The surface that this antibody Fv covered, on a DUF7716 domain-containing protein from Pseudomonas, was a patchwork of acidic loops and helical segments, with aromatic rings and prolines exposed among the charges. All structures and binding outcomes described here were computed by a predictive model, not measured.

Target sequence: MKTYSIREVLEDIHVMPDSWFYLPDAPWTLDTRGAFSLDSRDFPPESTDYLPPQVASDGWKETLDTPMIEDVISNANQQLRGGATVEDCFEAFKFYYENDAFKVF

Starting antibody: VH: QVQLVQSGAEVKKPGSSVKVSCKASGYNFIHRYIHWVRQAPGQGLEWIGVIYPKDGETAYNQKFKGRATITADKSTSTAYMELSSLRSEDTAVYYCARARGSRSILGDGFSVWGQGTLVTVSS VL: QIQLTQSPSSLSASVGDRVTITCSASSSVRFMYWYQQKPGKAPKAWIYKTSNLQSGVPSRFSGSGSGTDYTLTISSLQPEDFATYYCQQASDDPITFGGGTKVEIK

Computed backbone of the complex, before any changes:
Amino acid sequence: MKTYSIREVLEDIHVMPDSWFYLPDAPWTLDTRGAFSLDSRDFPPESTDYLPPQVASDGWKETLDTPMIEDVISNANQQLRGGATVEDCFEAFKFYYENDAFKVF
Amino acid sequence: QVQLVQSGAEVKKPGSSVKVSCKASGYNFIHRYIHWVRQAPGQGLEWIGVIYPKDGETAYNQKFKGRATITADKSTSTAYMELSSLRSEDTAVYYCARARGSRSILGDGFSVWGQGTLVTVSS
Amino acid sequence: QIQLTQSPSSLSASVGDRVTITCSASSSVRFMYWYQQKPGKAPKAWIYKTSNLQSGVPSRFSGSGSGTDYTLTISSLQPEDFATYYCQQASDDPITFGGGTKVEIK
């Protein structure tokens, strides 16, 4: 199973798998590692087959999928005239996860 | 801010059709499912169907299949629901709703709702 | 299709009371979703994925459950909680809602 830090995902979203990004419980940092995996809703309600056993036992949860992360980054850059840092994108990612809405800078 | 703004109230005769619009703003329109739900006066909520605006994929509650048509116009960020062969029991408030981010067509709940469009069907 | 049965259909309670609303599914679902609706208004997202409060929802609300049996609880009822609450499943097509629970303040 391939893992990525949040930094790697935010800096290189266009080369990431097109699926859900799974993370351990908050709090997160840019060095927190996650993994891309399947949609839990495609599986029976009692199943954890959408995740590898290693991370299923650790209780990792879906956060944003690839298109949503792209939208978060694109929106942050639009607001900041193309100057969004990875730190800006991280704050926008956390805000979007918590609020289902774009952060206003 | 995310917002769904629907077209105004309609009064229709039985046998006619109605087309309700839902203009989205504040997010990337093509990346989120838009659902349609109705509520007859004093009644509960009933799901009509869904569209994924990026590719136009739809699914319908079987109760409405053949009468309901859900479409999206990517250039105007607007979804539409058309209901044909109207009957008095189609009198309801019609809502559009955006799903939470999800890859499943059935979605992960409806995080944002339009204000509703009252459609009254009477002779 | 999955039928959702809410109980009770209505209730009256005093400010400060603990209120529990149940939602029973005809077969197992992965998550339950809850909406609050006030008269003349659109529904509002309230609880998603069984137990997560939508942003802005007061902490006196909680959701729990698994399989077929789910609850929404208000630990200390407030006047602004007067509304109808609906449960919803999205585990199987078609999406279905419970019949609603109207909460009235005495």

Numbering runs sequentially along each chain, without an antibody scheme. At the start, the first heavy-chain loop lay against the target helix bearing Asp71, while the third reached target Asp18, Trp20, Arg41, Asp65 and Asp100. The light chain met the target around Ser40, Pro45 and Glu62. Each step modified the best design so far, called the parent.

The first step was heavy-chain R103L, which I read as a predicted gain for binding. The arginine had formed salt bridges with target Asp18 and Asp65. Leucine gave these up but still rested against both residues and target Ser19, and it reached target Pro67. Elsewhere, heavy-chain Arg32 and Ser111 lost polar links to target Asp100. Exposed salt bridges compete with water, so a compact nonpolar group may have suited this patch despite its acidity. The variant became the parent.

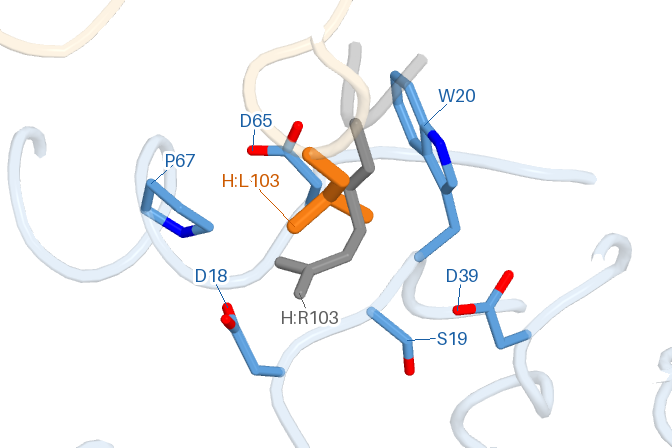
Heavy-chain R103L, with the old side chain gray, the new one orange and target residues, including Asp18, Trp20, Asp65 and Pro67, blue. Here and below, any dashes link polar atoms that lie close in one sampled model; the text follows the consensus of the predictions, so the two can differ.

For heavy-chain N28Y + light-chain M32I + S91Y, the predicted strength of binding grew. Heavy-chain Asn28 had touched only target Asp71. The longer tyrosine lay against target Asp71, Asn75 and Phe102 and hydrogen-bonded to Asn75 and Gln78. Light-chain Tyr91 found target Pro45, a natural partner for an aromatic ring, while light-chain Ile32 made no lasting contact. Either tyrosine could have helped, but the step did not separate their effects. All three substitutions were carried forward.

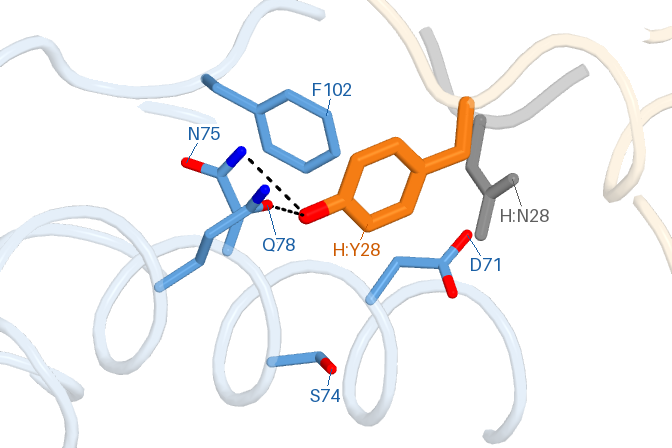
Heavy-chain N28Y beside target Asp71, Asn75, Gln78 and Phe102.

Heavy-chain Y28N + L103R + light-chain Y91D rendered the antibody less potent in predicted binding. Heavy-chain Asn28 retreated to target Asp71, and light-chain Asp91 let go of target Pro45. Heavy-chain Arg103 paired with target Asp18 and Asp39, but sat near the like charge of target Arg41. The new salt bridges apparently failed to repay the lost packing, and the parent stayed.

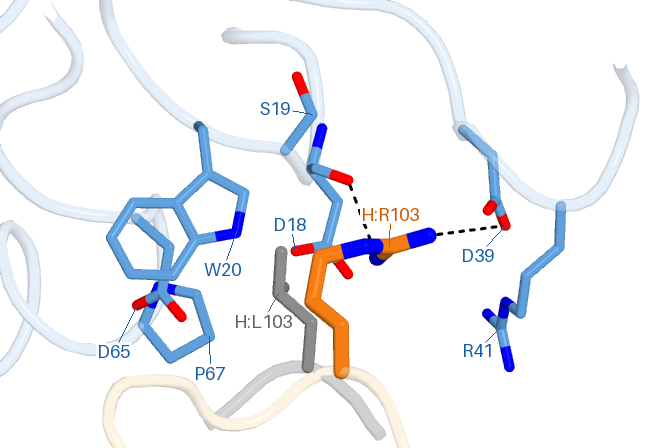
Heavy-chain L103R among target Asp18, Trp20, Asp39 and Arg41.

Computationally, the antibody carrying heavy-chain Y28S + S104W + light-chain Y91F bound less well than the parent, and it was set aside. Heavy-chain Ser28 hydrogen-bonded to target Asp71 but no longer reached target Asn75 or Gln78. Heavy-chain Trp104 leaned on target Arg41, and light-chain Phe91 preserved the contact with target Pro45. The shorter reach along the helix was a plausible cause, though it was not isolated.

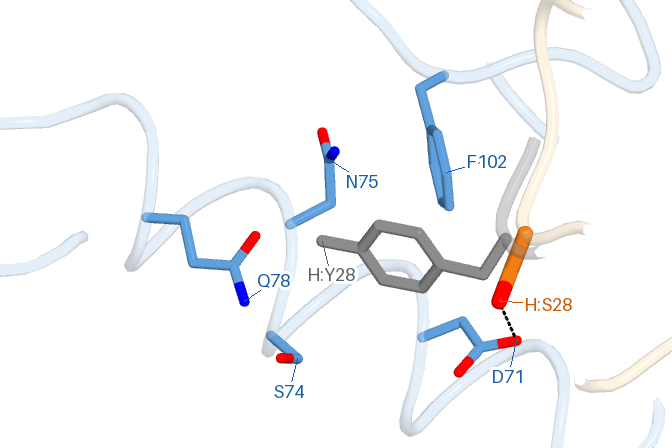
Heavy-chain Y28S near target Asp71, Asn75, Gln78 and Phe102.

When heavy-chain Y28I + light-chain S55R + Y91L was introduced, modelled binding was essentially unchanged. Heavy-chain Ile28 lost the tyrosine's hydrogen bonds but stayed against target Asp71 and Phe102, and light-chain Leu91 still covered target Pro45. Light-chain Arg55 added a hydrogen bond to the backbone of target Glu98 and contact with target Asn99. Either nonpolar bulk sufficed in place of the tyrosines or the arginine offset a loss. The parent was retained.

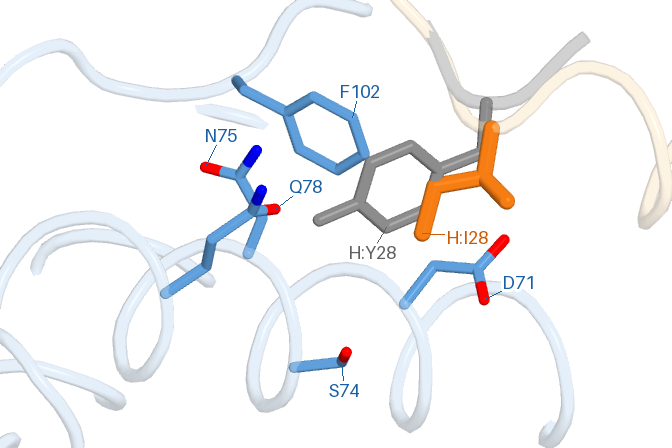
Heavy-chain Y28I with target Asp71, Asn75, Gln78 and Phe102.

The predicted effect of heavy-chain S102R was strongly detrimental. Serine had hydrogen-bonded to target Asp65 through both backbone and side chain. Arginine kept only the backbone bond, adding contact with target Pro67 and a salt bridge to target Asp71. This lone substitution, which was discarded, suggested that a small, well-placed hydroxyl was worth more here than a complementary charge.

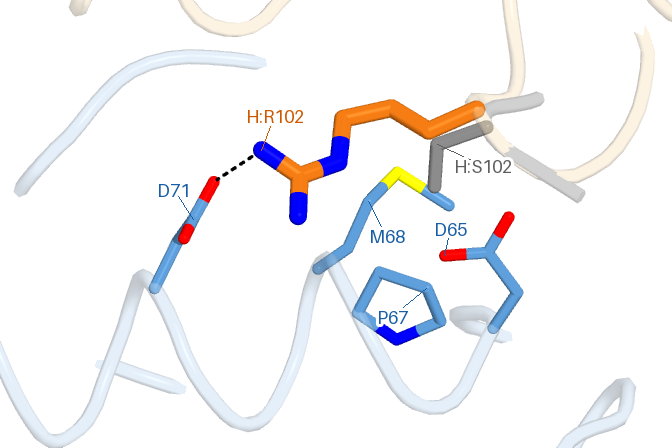
Heavy-chain S102R beside target Asp65, Pro67 and Asp71.

As I saw it, heavy-chain S102N + L103H + light-chain R30V was a large loss for predicted binding. The antibody shifted on the target. Heavy-chain Asn102 bonded to target Trp20 instead of Asp65, and heavy-chain His103 moved toward target Ser40, Tyr50 and Glu62. Light-chain Val30 could not replace the arginine's hydrogen bonds to the target backbone at Ser40, Phe43 and Pro44. Even heavy-chain Tyr28 lost its hydrogen bonds, so the disturbance spread beyond the substituted sites. Nothing was kept.

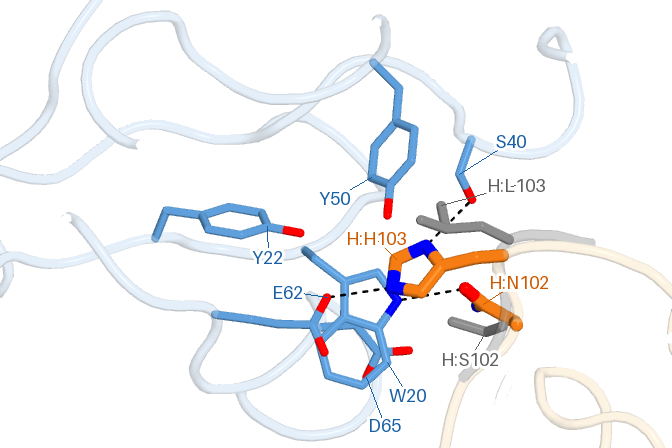
Heavy-chain S102N + L103H near target Trp20, Ser40, Glu62 and Asp65, with the parent laid onto the new pose.

For the heavy-chain H31Y variant, the computed strength of binding shrank. Histidine had both touched and hydrogen-bonded to target Asp71, whereas tyrosine only touched it. The longer side chain probably placed its donor poorly for that carboxylate, and histidine remained.

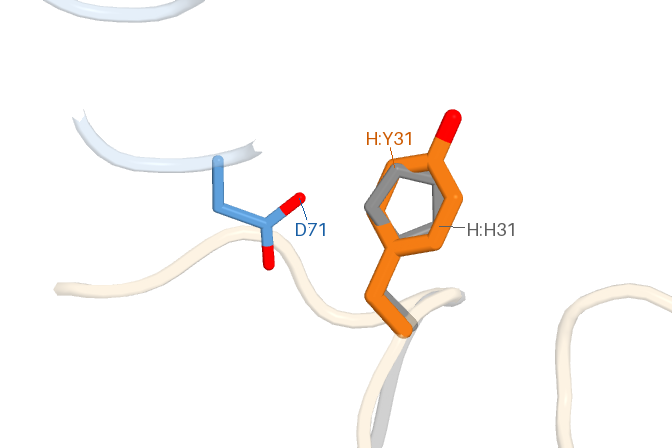
Heavy-chain H31Y next to target Asp71.

Heavy-chain R32N + G101L + L103Y rendered the antibody far less potent in predicted binding, and was dropped. In the parent, heavy-chain Arg32 had contacted target Met68 and Tyr96, while heavy-chain Gly101 had only grazed target Trp20 and Asp65. The variant could not be placed reliably, leaving no new contacts to interpret. Crowding by the two enlarged loop residues was possible but unproven.

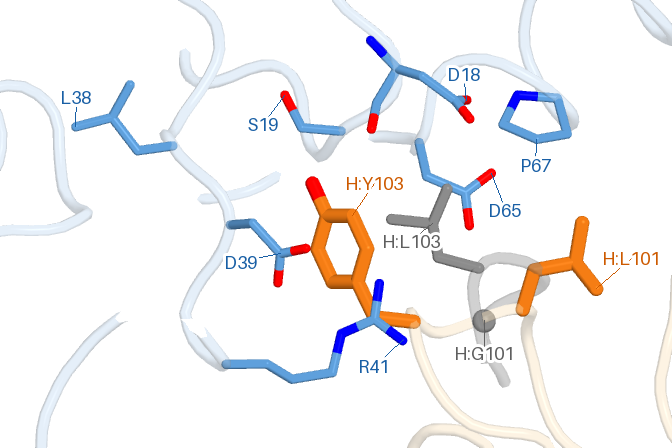
Heavy-chain G101L + L103Y, laid onto the parent's pose, near target Asp18, Asp39, Arg41 and Asp65.

Computationally, the antibody carrying heavy-chain R32W bound far less favorably than the parent. Arginine had lain against target Met68 and hydrogen-bonded to target Tyr96; with tryptophan, no dependable arrangement of the complex emerged. A rigid, neutral ring may have been a poor replacement for a flexible cation facing an acidic surface. Arginine stayed.

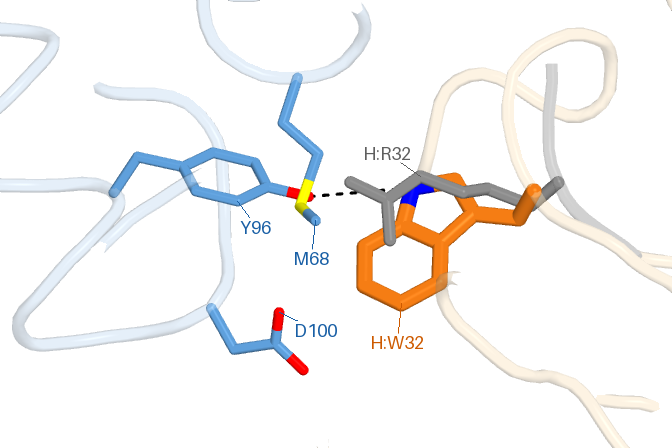
Heavy-chain R32W with target Met68, Tyr96 and Asp100.

When heavy-chain L103N + D108Y + light-chain Y48R was introduced, predicted binding was greatly weakened. Both original heavy-chain residues had rested on target Trp20, while light-chain Tyr48, in the framework, had just brushed target Glu62. The variant's placement was too uncertain for contacts to explain the result, and the parent stood.

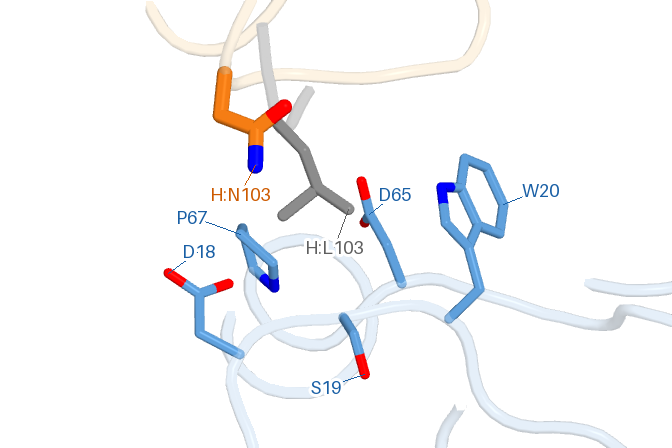
Heavy-chain L103N among target Asp18, Trp20, Asp65 and Pro67.

The effect of heavy-chain Y28R + H31G + light-chain Y91A on modelled binding was severely detrimental. Heavy-chain Arg28 gained a salt bridge to target Asp71 but abandoned target Asn75, Gln78 and Phe102. Heavy-chain Gly31 and light-chain Ala91 held no stable contacts. An added charge pair apparently could not make up for so much uncovered surface, and the variant was discarded.

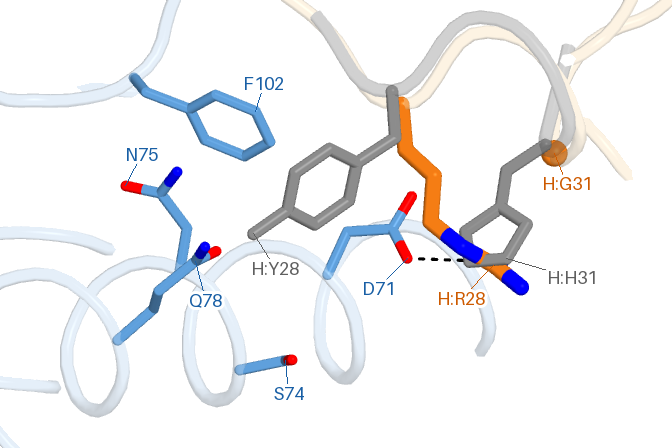
Heavy-chain Y28R + H31G beside target Asp71, Asn75, Gln78 and Phe102.

To my eye, heavy-chain A99L + S104N + I105M was a gain for predicted binding. Heavy-chain Ser104 had scarcely reached target Arg41, whereas asparagine, whose amide oxygen is a good acceptor, lay against it and formed a hydrogen bond. Heavy-chain positions 99 and 105 had no lasting target contact before or after. The new bond was the most visible explanation, although those two positions may have helped shape the loop. All three substitutions entered the parent.

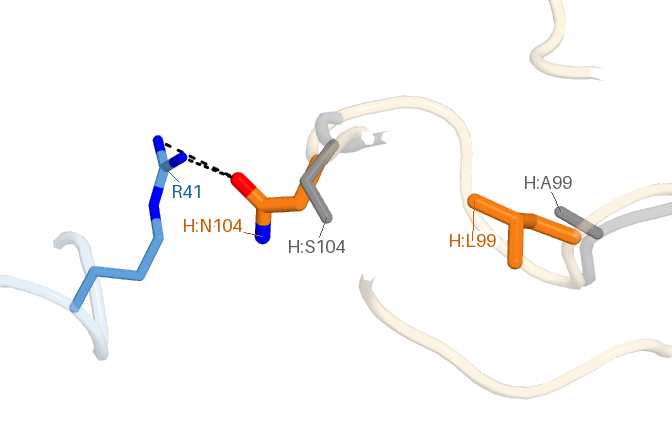
Heavy-chain A99L + S104N with target Arg41.

For heavy-chain Y28R alone, the expected strength of binding shrank sharply. Arginine touched only target Asp71, this time without a salt bridge, and the contacts with target Asn75, Gln78 and Phe102 disappeared. This step isolated the position and suggested that covering the helix and the nearby ring mattered more than offering a positive charge. Tyrosine was retained.

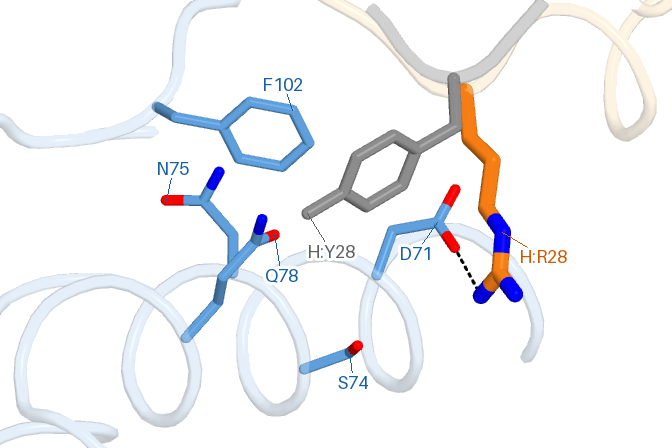
Heavy-chain Y28R near target Asp71, Asn75, Gln78 and Phe102.

Heavy-chain H31I rendered the antibody much less potent in computed binding. Isoleucine could not hydrogen-bond to target Asp71 and only skimmed it and target Pro67. Nearby, heavy-chain Tyr28 lost its packing against target Asn75 and its bond to target Gln78. Together with H31Y, this pointed to the histidine's hydrogen bond as an anchor for the loop. The parent was unchanged.

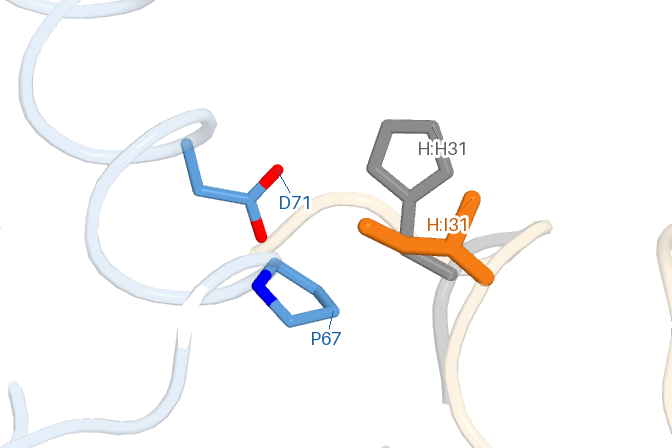
Heavy-chain H31I beside target Pro67 and Asp71.

Computationally, heavy-chain Y28N + L103R + light-chain R30Q bound unfavorably compared with the parent, and it was not adopted. Heavy-chain Asn28 again reached only target Asp71, while heavy-chain Arg103 paired with target Asp18 and Asp39 but left target Trp20. Light-chain Gln30 held target Ser40 and Pro45 yet lost the bonds to the target backbone at Phe43 and Pro44. Any of these losses could have contributed.

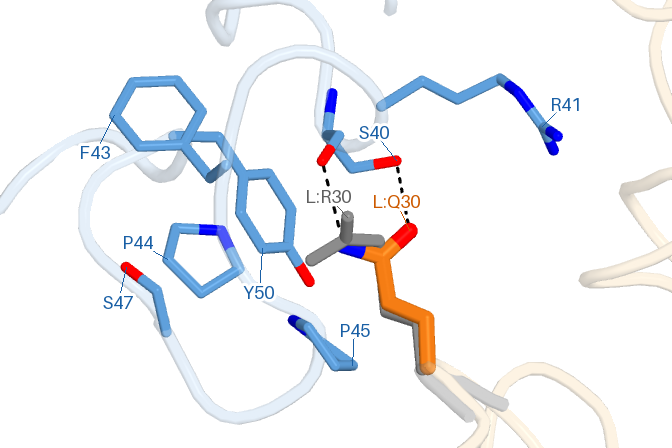
Light-chain R30Q along target Ser40, Phe43, Pro44 and Pro45.

The best design overall carried heavy-chain N28Y + A99L + R103L + S104N + I105M and light-chain M32I + S91Y. It was predicted to bind far better than the starting antibody, with a confidently modelled interface.

Final antibody: VH: QVQLVQSGAEVKKPGSSVKVSCKASGYYFIHRYIHWVRQAPGQGLEWIGVIYPKDGETAYNQKFKGRATITADKSTSTAYMELSSLRSEDTAVYYCARLRGSLNMLGDGFSVWGQGTLVTVSS VL: QIQLTQSPSSLSASVGDRVTITCSASSSVRFIYWYQQKPGKAPKAWIYKTSNLQSGVPSRFSGSGSGTDYTLTISSLQPEDFATYYCQQAYDDPITFGGGTKVEIK

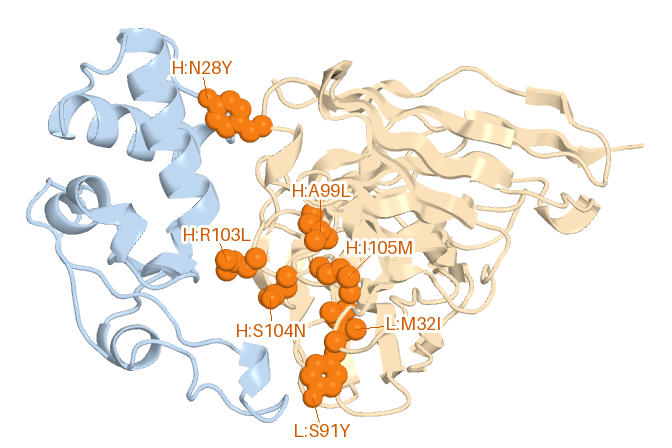
The whole final complex, with the target pale blue, the antibody pale orange and side chains that differ from the start as orange spheres.

Along the target's Asp71 helix, the predictions favored heavy-chain Tyr28 for packing and polar reach, His31 as a well-placed hydrogen-bond donor, and Arg32 against target Met68. In the third heavy-chain loop they favored a small hydroxyl at 102 for target Asp65 and an aliphatic side chain at 103 near target Trp20 and Pro67. An amide at heavy-chain 104, facing target Arg41, was favored as part of a group of substitutions. In the light chain, the preferred design used Arg30 to bond to the target backbone, Lys49, which was never varied, to pair with target Glu62, and a bulky residue at 91 to cover target Pro45.

The predictions argued against arginine at heavy-chain 28, 102 or 103, against short side chains at heavy-chain 28, and against replacing heavy-chain His31 or Arg32. Acidic as this surface was, modelled binding appeared to gain more from close packing and well-aimed hydrogen bonds than from added positive charge.